The starting design was a nanobody modelled against a bacterial addiction module toxin of the HicA family. Its CDR loops and part of its framework lay across the toxin's strands and an adjoining loop. All structures and binding outcomes here are computed predictions, not measurements.

Target: MTFWYHIGIINFMPRKIRQLIKDLEKAGFINRGGKGSHRNLIHPKGIAITISGKLGDDAKQYQEKEVQLKIKRSKK

Starting nanobody: QLQLQESGPGLVKPSETLSLTCTVSGGSVSNRDDVWSWIRQPPGKGLEWIGHIYYDGRANYNPSLENRVTISVDTSKNQFSLKLSSVTAADTAVYYCARINLRDPREGPFDYRGQGTLVTVSS

Folding the sequences together gives this model.
């Protein structure tokens, strides 16, 4: 993935929590909800992930990595 | 008790459309808290998610199949179905239908699935 500067529109490595959820849903994860700001997502293949944070928050690096790994596993 | 049963032809010719139906009993396909899924397992390979559909008709499909797949619900028959067009030998698999409940976090995605049905794509 490549980021660059152009006309004041800048996309840097940290994405919003909503973007992580969107990526998971595209890969087949189903958002089952949870308590507080926690979201429990389950893939029909049995892979699970919990994502914390408000939809507008920046994702932490560990969240980005976990999402990437779980999506990769769902494709195997 | 909730039960799911796959039905449809076990043999499909290449280039034709694979069509399967999942009949639901002991529950309703229109339940707001359920997601209805299709999964398959090619011989000697792992499970592959095909797609799923919510009570309101919104569906998500595996990107690798999305150009060829449609999932739909028939509330009058309490069924949901799979159509996979333009099949090849690579689509030979055991096909399973399944339900995932949104409200019960202790329920696994395979706790409510059918027995599976083998579909062979062959001339």
């Amino acid at each position: 993935m490549t980021f660059w500067y152009h006309i004041g529109i800048i996309n840097f490595m940290p994405r919003k929590i909503r973007q992580l959820i969107k990526d998971l849903e595209k890969a087949g994860f189903i958002n089952r909800g949870g308590k507080g700001s926690h979201r429990n997502l389950i893939h029909p293949k049995g892979i699970a992930i919990t994502i914390s944070g408000k939809l507008g928050d920046d994702a932490k690096q560990y969240q980005e990595k976990e999402v990437q790994l779980k999506i990769k596993r769902s494709k195997k | 008790q909730l039960q799911l049963q796959e039905s449809g032809p076990g043999l499909v010719k290449p280039s034709e459309t694979l069509s399967l139906t999942c009949t639901v009993s002991g529950g309703s396909v229109s339940n707001r808290d359920d997601v209805w899924s299709w999964i398959r397992q090619p011989p000697g390979k792992g499970l592959e998610w095909i797609g799923h559909i919510y009570y309101d008709g919104r569906a998500n499909y595996n990107p690798s199949l999305e150009n060829r797949v449609t999932i739909s619900v028939d509330t009058s028959k309490n069924q949901f179905s799979l159509k996979l067009s333009s099949v090849t030998a690579a689509d030979t698999a055991v096909y399973y239908c399944a339900r995932i409940n949104l409200r019960d976090p202790r329920e696994g995605p395979f706790d409510y699935r059918g027995q599976g049905t083998l579909v062979t794509v062959s001339s």

Residues are numbered sequentially along each chain, not by an antibody scheme. The binder's Val35, His52 and Ile100 gathered around target Ile30, while framework residues Leu47 and Trp49 met target Lys45 and Pro44, respectively. In CDR3, the backbone of Asn101, Asp104 and Glu107 hydrogen-bonded to target Arg32. Every replacement below is in the binder, and each candidate was compared with the incumbent, the best design so far.

## Asp104Ser and Arg106Ser

The first candidate combined Asp104Ser and Arg106Ser in CDR3, and its predicted affinity was lower. Ser104 kept the backbone hydrogen bond to target Arg32, and position 106 still only grazed that residue. Elsewhere, binder Leu47 and Phe110 stopped packing against target Lys45. Removing the charges may have shifted the loop, but neither replacement could be singled out.

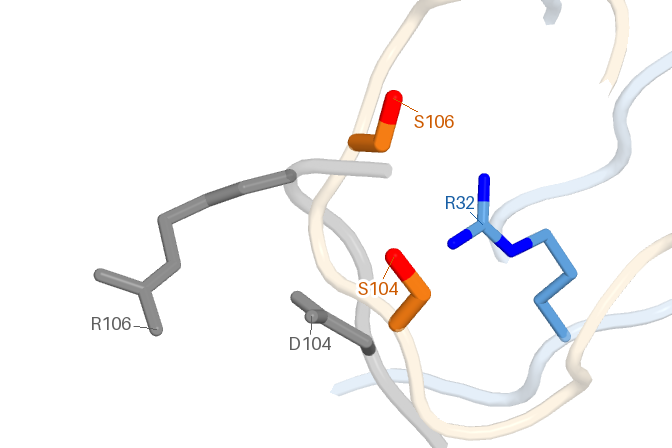
Asp104Ser and Arg106Ser beside target Arg32, with old side chains in gray, new ones in orange and target residues in blue. These views use one predicted model apiece and draw its polar contacts as dashes; the text counts only contacts that most of the models share.

## Asp34Tyr

Asp34Tyr, in CDR1, came out far behind in the prediction. The aspartate had no consistent contact with the target, yet with tyrosine the binder could not be placed reliably. The bulky ring may have disturbed the loop next to binder Val35.

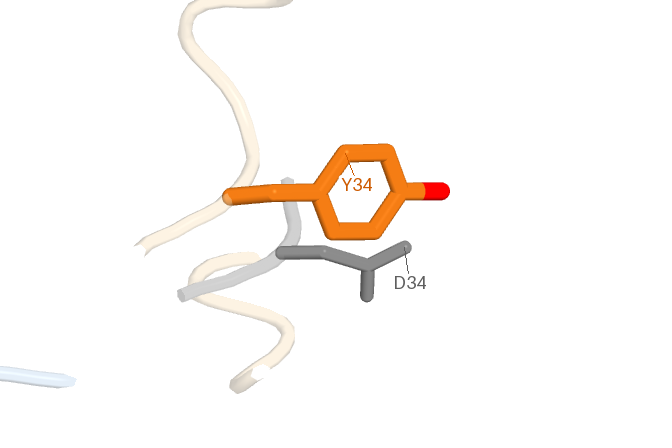
Asp34Tyr, with no target residue near enough to draw.

## Asp56Ser and Glu107Pro

Asp56Ser in CDR2 and Glu107Pro in CDR3 together raised predicted affinity, and both were carried forward. Position 56 had no stable contact before or after. Pro107 gave up the backbone bond to target Arg32 and brushed target Ala48, and binder Asn101 also lost its bond to that arginine.

In exchange, binder Ser37 settled against target Pro44, binder Asn60 bonded to the backbone of target Glu25, and binder Pro63 met target Lys26. This suggests a better seating of the whole nanobody, though either replacement could have been responsible.

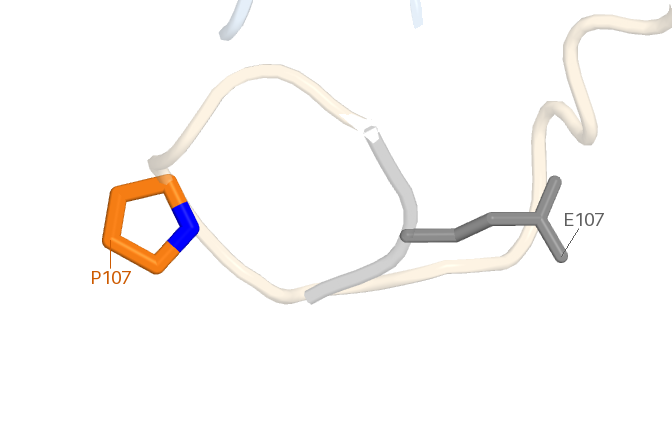
Glu107Pro, with the old binder laid onto the new pose and no target residue close enough to draw.

## Leu102Phe and Pro107Ala

With Leu102Phe and Pro107Ala in CDR3, the candidate was predicted to bind far worse. Leu102 had rested against target Arg32 and Pro107 had skimmed target Ala48, but now no dependable pose emerged. Crowding by the larger ring and loosening of the loop without proline are both plausible causes.

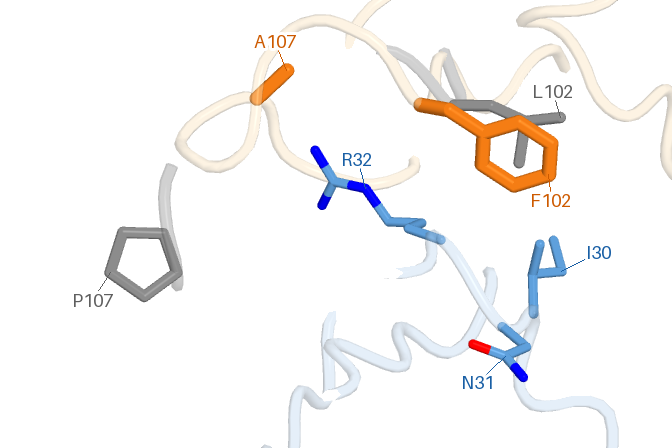
Leu102Phe and Pro107Ala with target Ile30, Asn31 and Arg32.

## Ser37Asp and Asp104Asn

Pairing Ser37Asp in CDR1 with Asp104Asn in CDR3 gave much lower predicted affinity. Where Ser37 had packed against target Pro44, aspartate made only glancing contact with it and with target Ile30. Asn104 lost the backbone bond to target Arg32. A new salt bridge between binder Arg58 and target Glu25 apparently did not compensate.

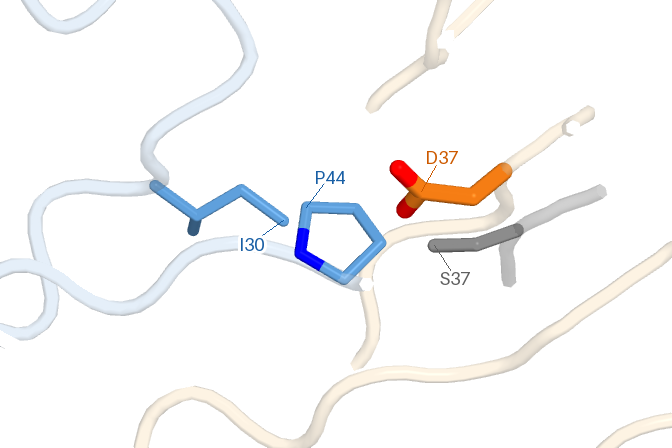
Ser37Asp with target Ile30 and Pro44.

## Arg106Ser and Gly108Pro

The CDR3 replacements Arg106Ser and Gly108Pro came out behind in the prediction. Ser106 preserved the backbone bond that the incumbent's Arg106 made to target Arg32, and Pro108 packed against target Ile42, which glycine had only brushed. These contacts do not explain the decline.

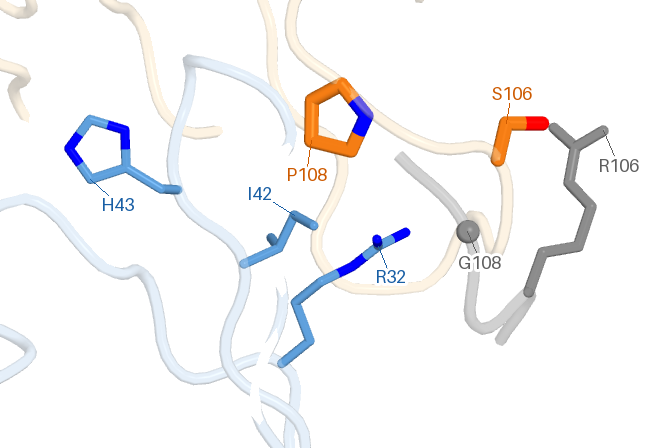
Gly108Pro and Arg106Ser with target Arg32, Ile42 and His43, the old binder laid onto the new pose.

## Ser37Asp

On its own, Ser37Asp lowered predicted affinity. Close contact with target Pro44 again became marginal. The bond from binder Asn60 to target Glu25 also disappeared, although binder Trp49 and Phe110 gained some packing. A carboxylate is costly to strip of water, so it probably suited the nonpolar surface of target Ile30 and Pro44 less than a small, neutral serine did.

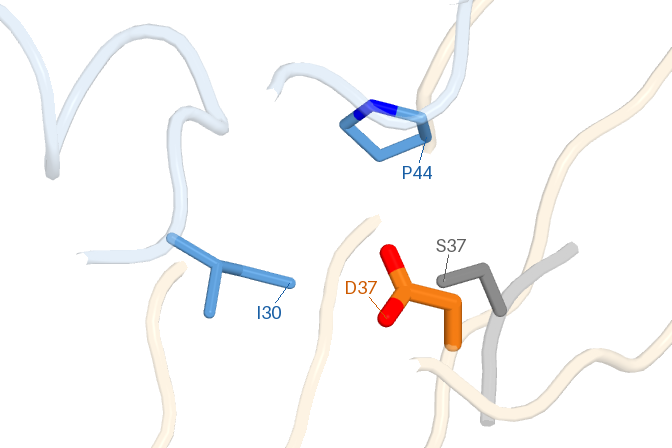
Ser37Asp beside target Ile30 and Pro44.

## Arg106Ser and Pro107Asp

A candidate carrying Arg106Ser and Pro107Asp in CDR3 was predicted to bind worse. Position 106 lost its backbone bond to target Arg32, while binder Asn101 regained its own. Asp107 found no lasting partner. Every candidate containing Arg106Ser had fallen behind, but always with another replacement that could share the blame.

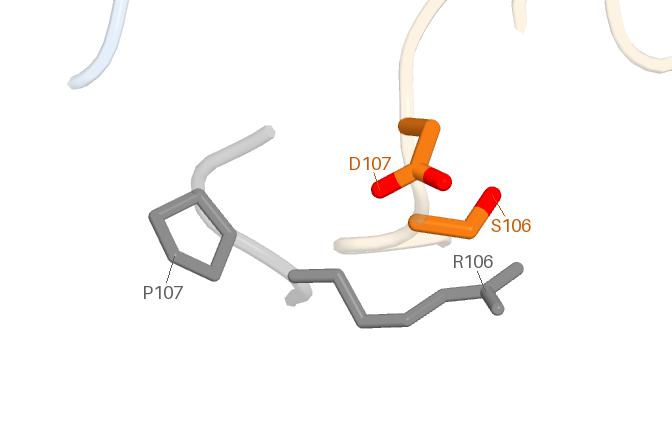
Arg106Ser and Pro107Asp, with the old binder laid onto the new pose and no target residue within drawing range.

## Tyr54His

Predicted affinity was far lower with Tyr54His in CDR2. Tyrosine had touched target Ile30 only lightly, yet histidine left the binder without a trustworthy pose. So faint a contact hardly explains this; the larger ring may have supported the binder's own surface.

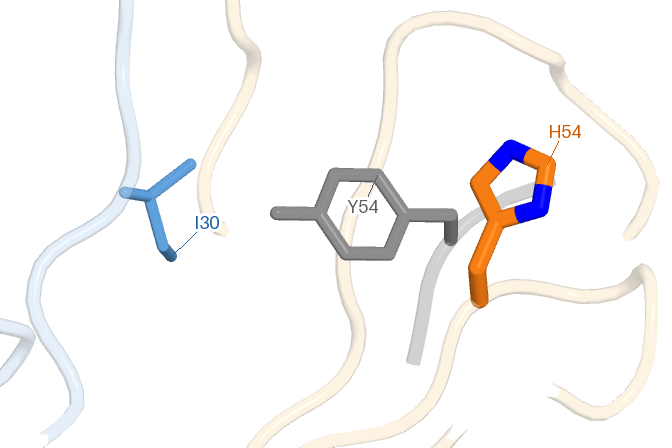
Tyr54His with target Ile30.

## Asp104Ser

Asp104Ser, this time alone, fell behind the incumbent in the prediction. The backbone bond to target Arg32 survived, but binder Ser37 lost its packing against target Pro44. The aspartate side chain may have helped shape CDR3, and through it the wider fit.

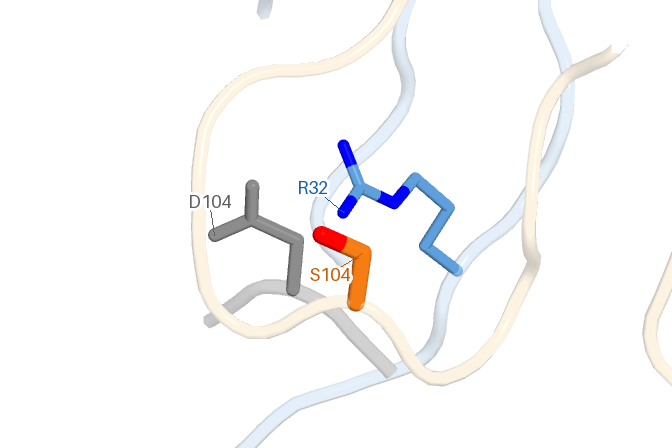
Asp104Ser with target Arg32.

## Pro105Lys

Pro105Lys, in CDR3, came out ahead in the prediction and joined the incumbent. Proline had made no sustained contact. Lysine lay against target Arg32 and Gly33 and hydrogen-bonded to the arginine's backbone. Its long, flexible side chain probably helped by reaching the strand with a hydrogen-bond donor, which proline lacks.

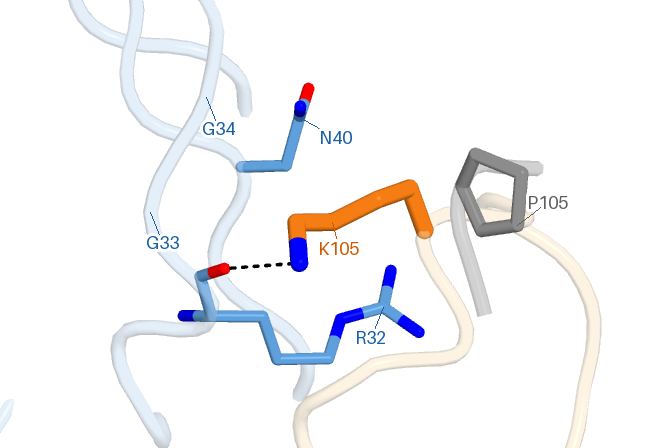
Pro105Lys with target Arg32, Gly33, Gly34 and Asn40.

## Ile100Leu

Ile100Leu, near the start of CDR3, was predicted to bind worse. Leucine stayed on target Ile30 but traded target Ile42 for Arg32. Meanwhile, binder Ser37 and Lys105 lost their packing against target Pro44 and Arg32, respectively. Leucine and isoleucine are the same size, so where the side chain branches seems to have mattered.

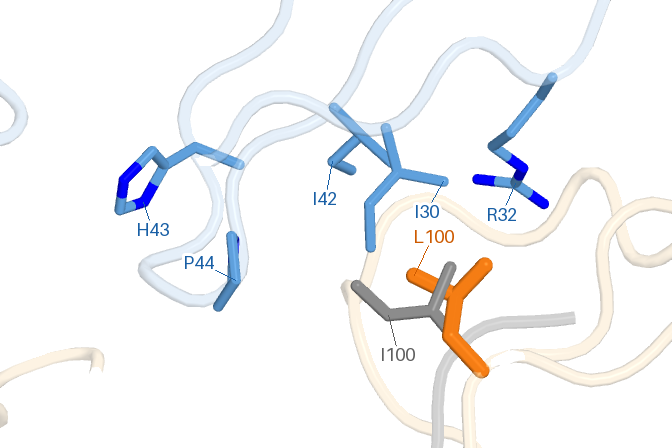
Ile100Leu with target Ile30, Arg32, Ile42, His43 and Pro44.

## Asp104Ser beside Lys105

With Lys105 now next door, Asp104Ser made predicted affinity much lower. Its own backbone bond to target Arg32 held again, but Lys105 lost its bond to that residue's backbone. Binder Ser37 and Leu47 also lost packing on the target loop, although binder Pro109 gained some. This strengthened the inference that Asp104 positioned its neighbours.

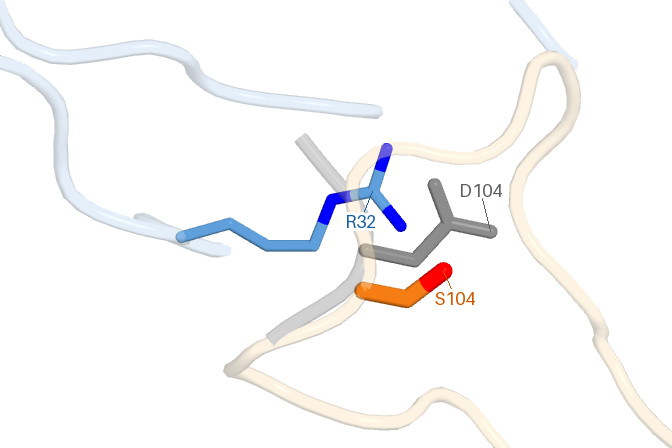
Asp104Ser next to target Arg32.

## Lys105His

Lys105His left predicted affinity about the same, so lysine stayed. Histidine also bonded to the backbone of target Arg32 and lay against that residue, though no longer against Gly33. A different hydrogen-bonding side chain could apparently do much the same job in this part of CDR3.

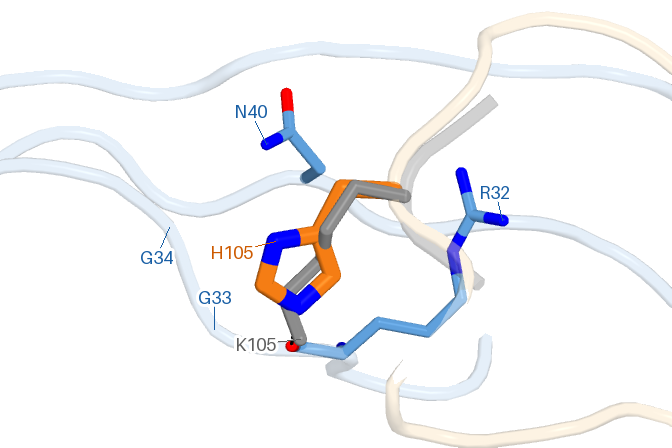
Lys105His with target Arg32, Gly33, Gly34 and Asn40.

## Gly108Lys

With Gly108Lys in CDR3, predicted affinity was higher, and the candidate became the incumbent. Glycine had grazed target Ile42, whereas lysine had no persistent target contact, so the contacts do not account for the gain. An effect on loop shape or overall charge is possible.

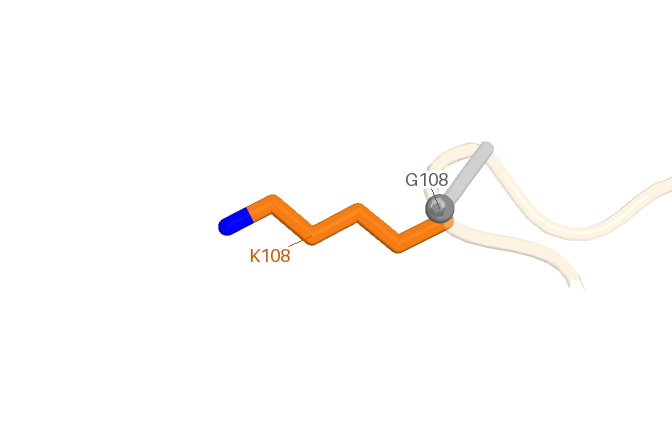
Gly108Lys, with no target residue near enough to show.

## Lys105Tyr

The CDR3 replacement Lys105Tyr came out behind in the prediction. Tyrosine spread across target Arg32, Gly33 and Gly34, and its own backbone still bonded to the arginine. However, the side-chain bond to the target backbone was gone. Lysine and histidine made that bond while proline and tyrosine did not, suggesting that it counted for more than broader packing.

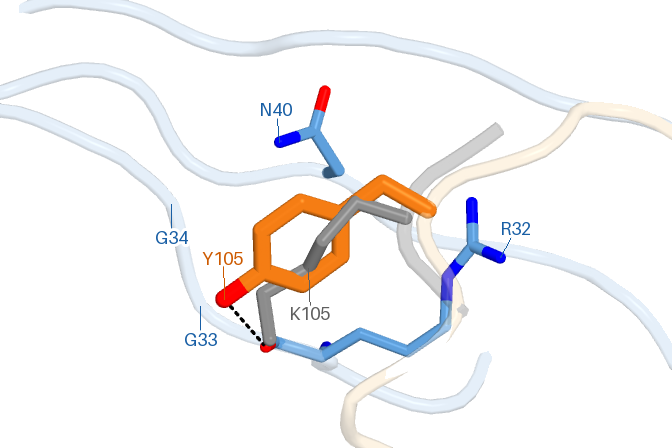
Lys105Tyr with target Arg32, Gly33, Gly34 and Asn40.

## What this target wants

The best design carried Asp56Ser, Pro105Lys, Glu107Pro and Gly108Lys. It was predicted to bind far better than the starting nanobody, with a confidently modelled interface.

Final nanobody: QLQLQESGPGLVKPSETLSLTCTVSGGSVSNRDDVWSWIRQPPGKGLEWIGHIYYSGRANYNPSLENRVTISVDTSKNQFSLKLSSVTAADTAVYYCARINLRDKRPKPFDYRGQGTLVTVSS

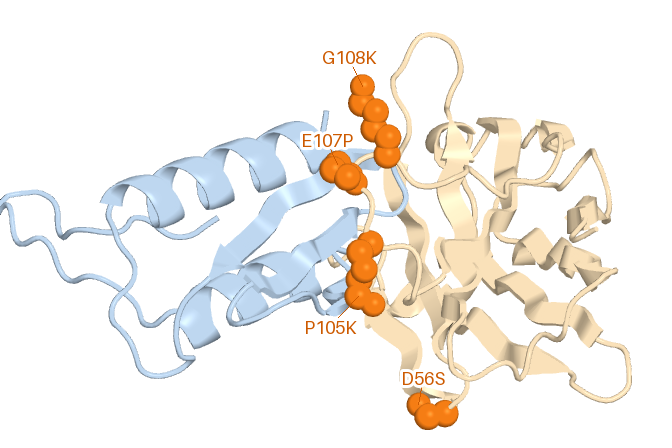
The final complex, with the target in pale blue, the binder in pale orange and side chains that differ from the start as orange spheres.

The predictions favored a largely nonpolar surface over target Ile30, Ile42 and Pro44, supplied by binder Val35, Trp49, His52, Ile100 and Pro109, with Leu47 holding target Lys45. Within that surface they preferred isoleucine to leucine at 100, and small, neutral serine to aspartate at 37.

Around target Arg32, they favored packing from binder Leu102 and backbone hydrogen bonds from positions 104 to 106. That meant aspartate at 104 and a side chain at 105, lysine or histidine, able to bond to the target backbone. Proline at 107 and lysine at 108 belonged to the favored loop despite little direct contact.

The predictions argued against a negative charge at binder position 37, serine at 104, tyrosine at 105 or 34, and histidine at 54. Positions 34 and 54 hardly met the target, so a lack of contact did not make a residue safe to replace.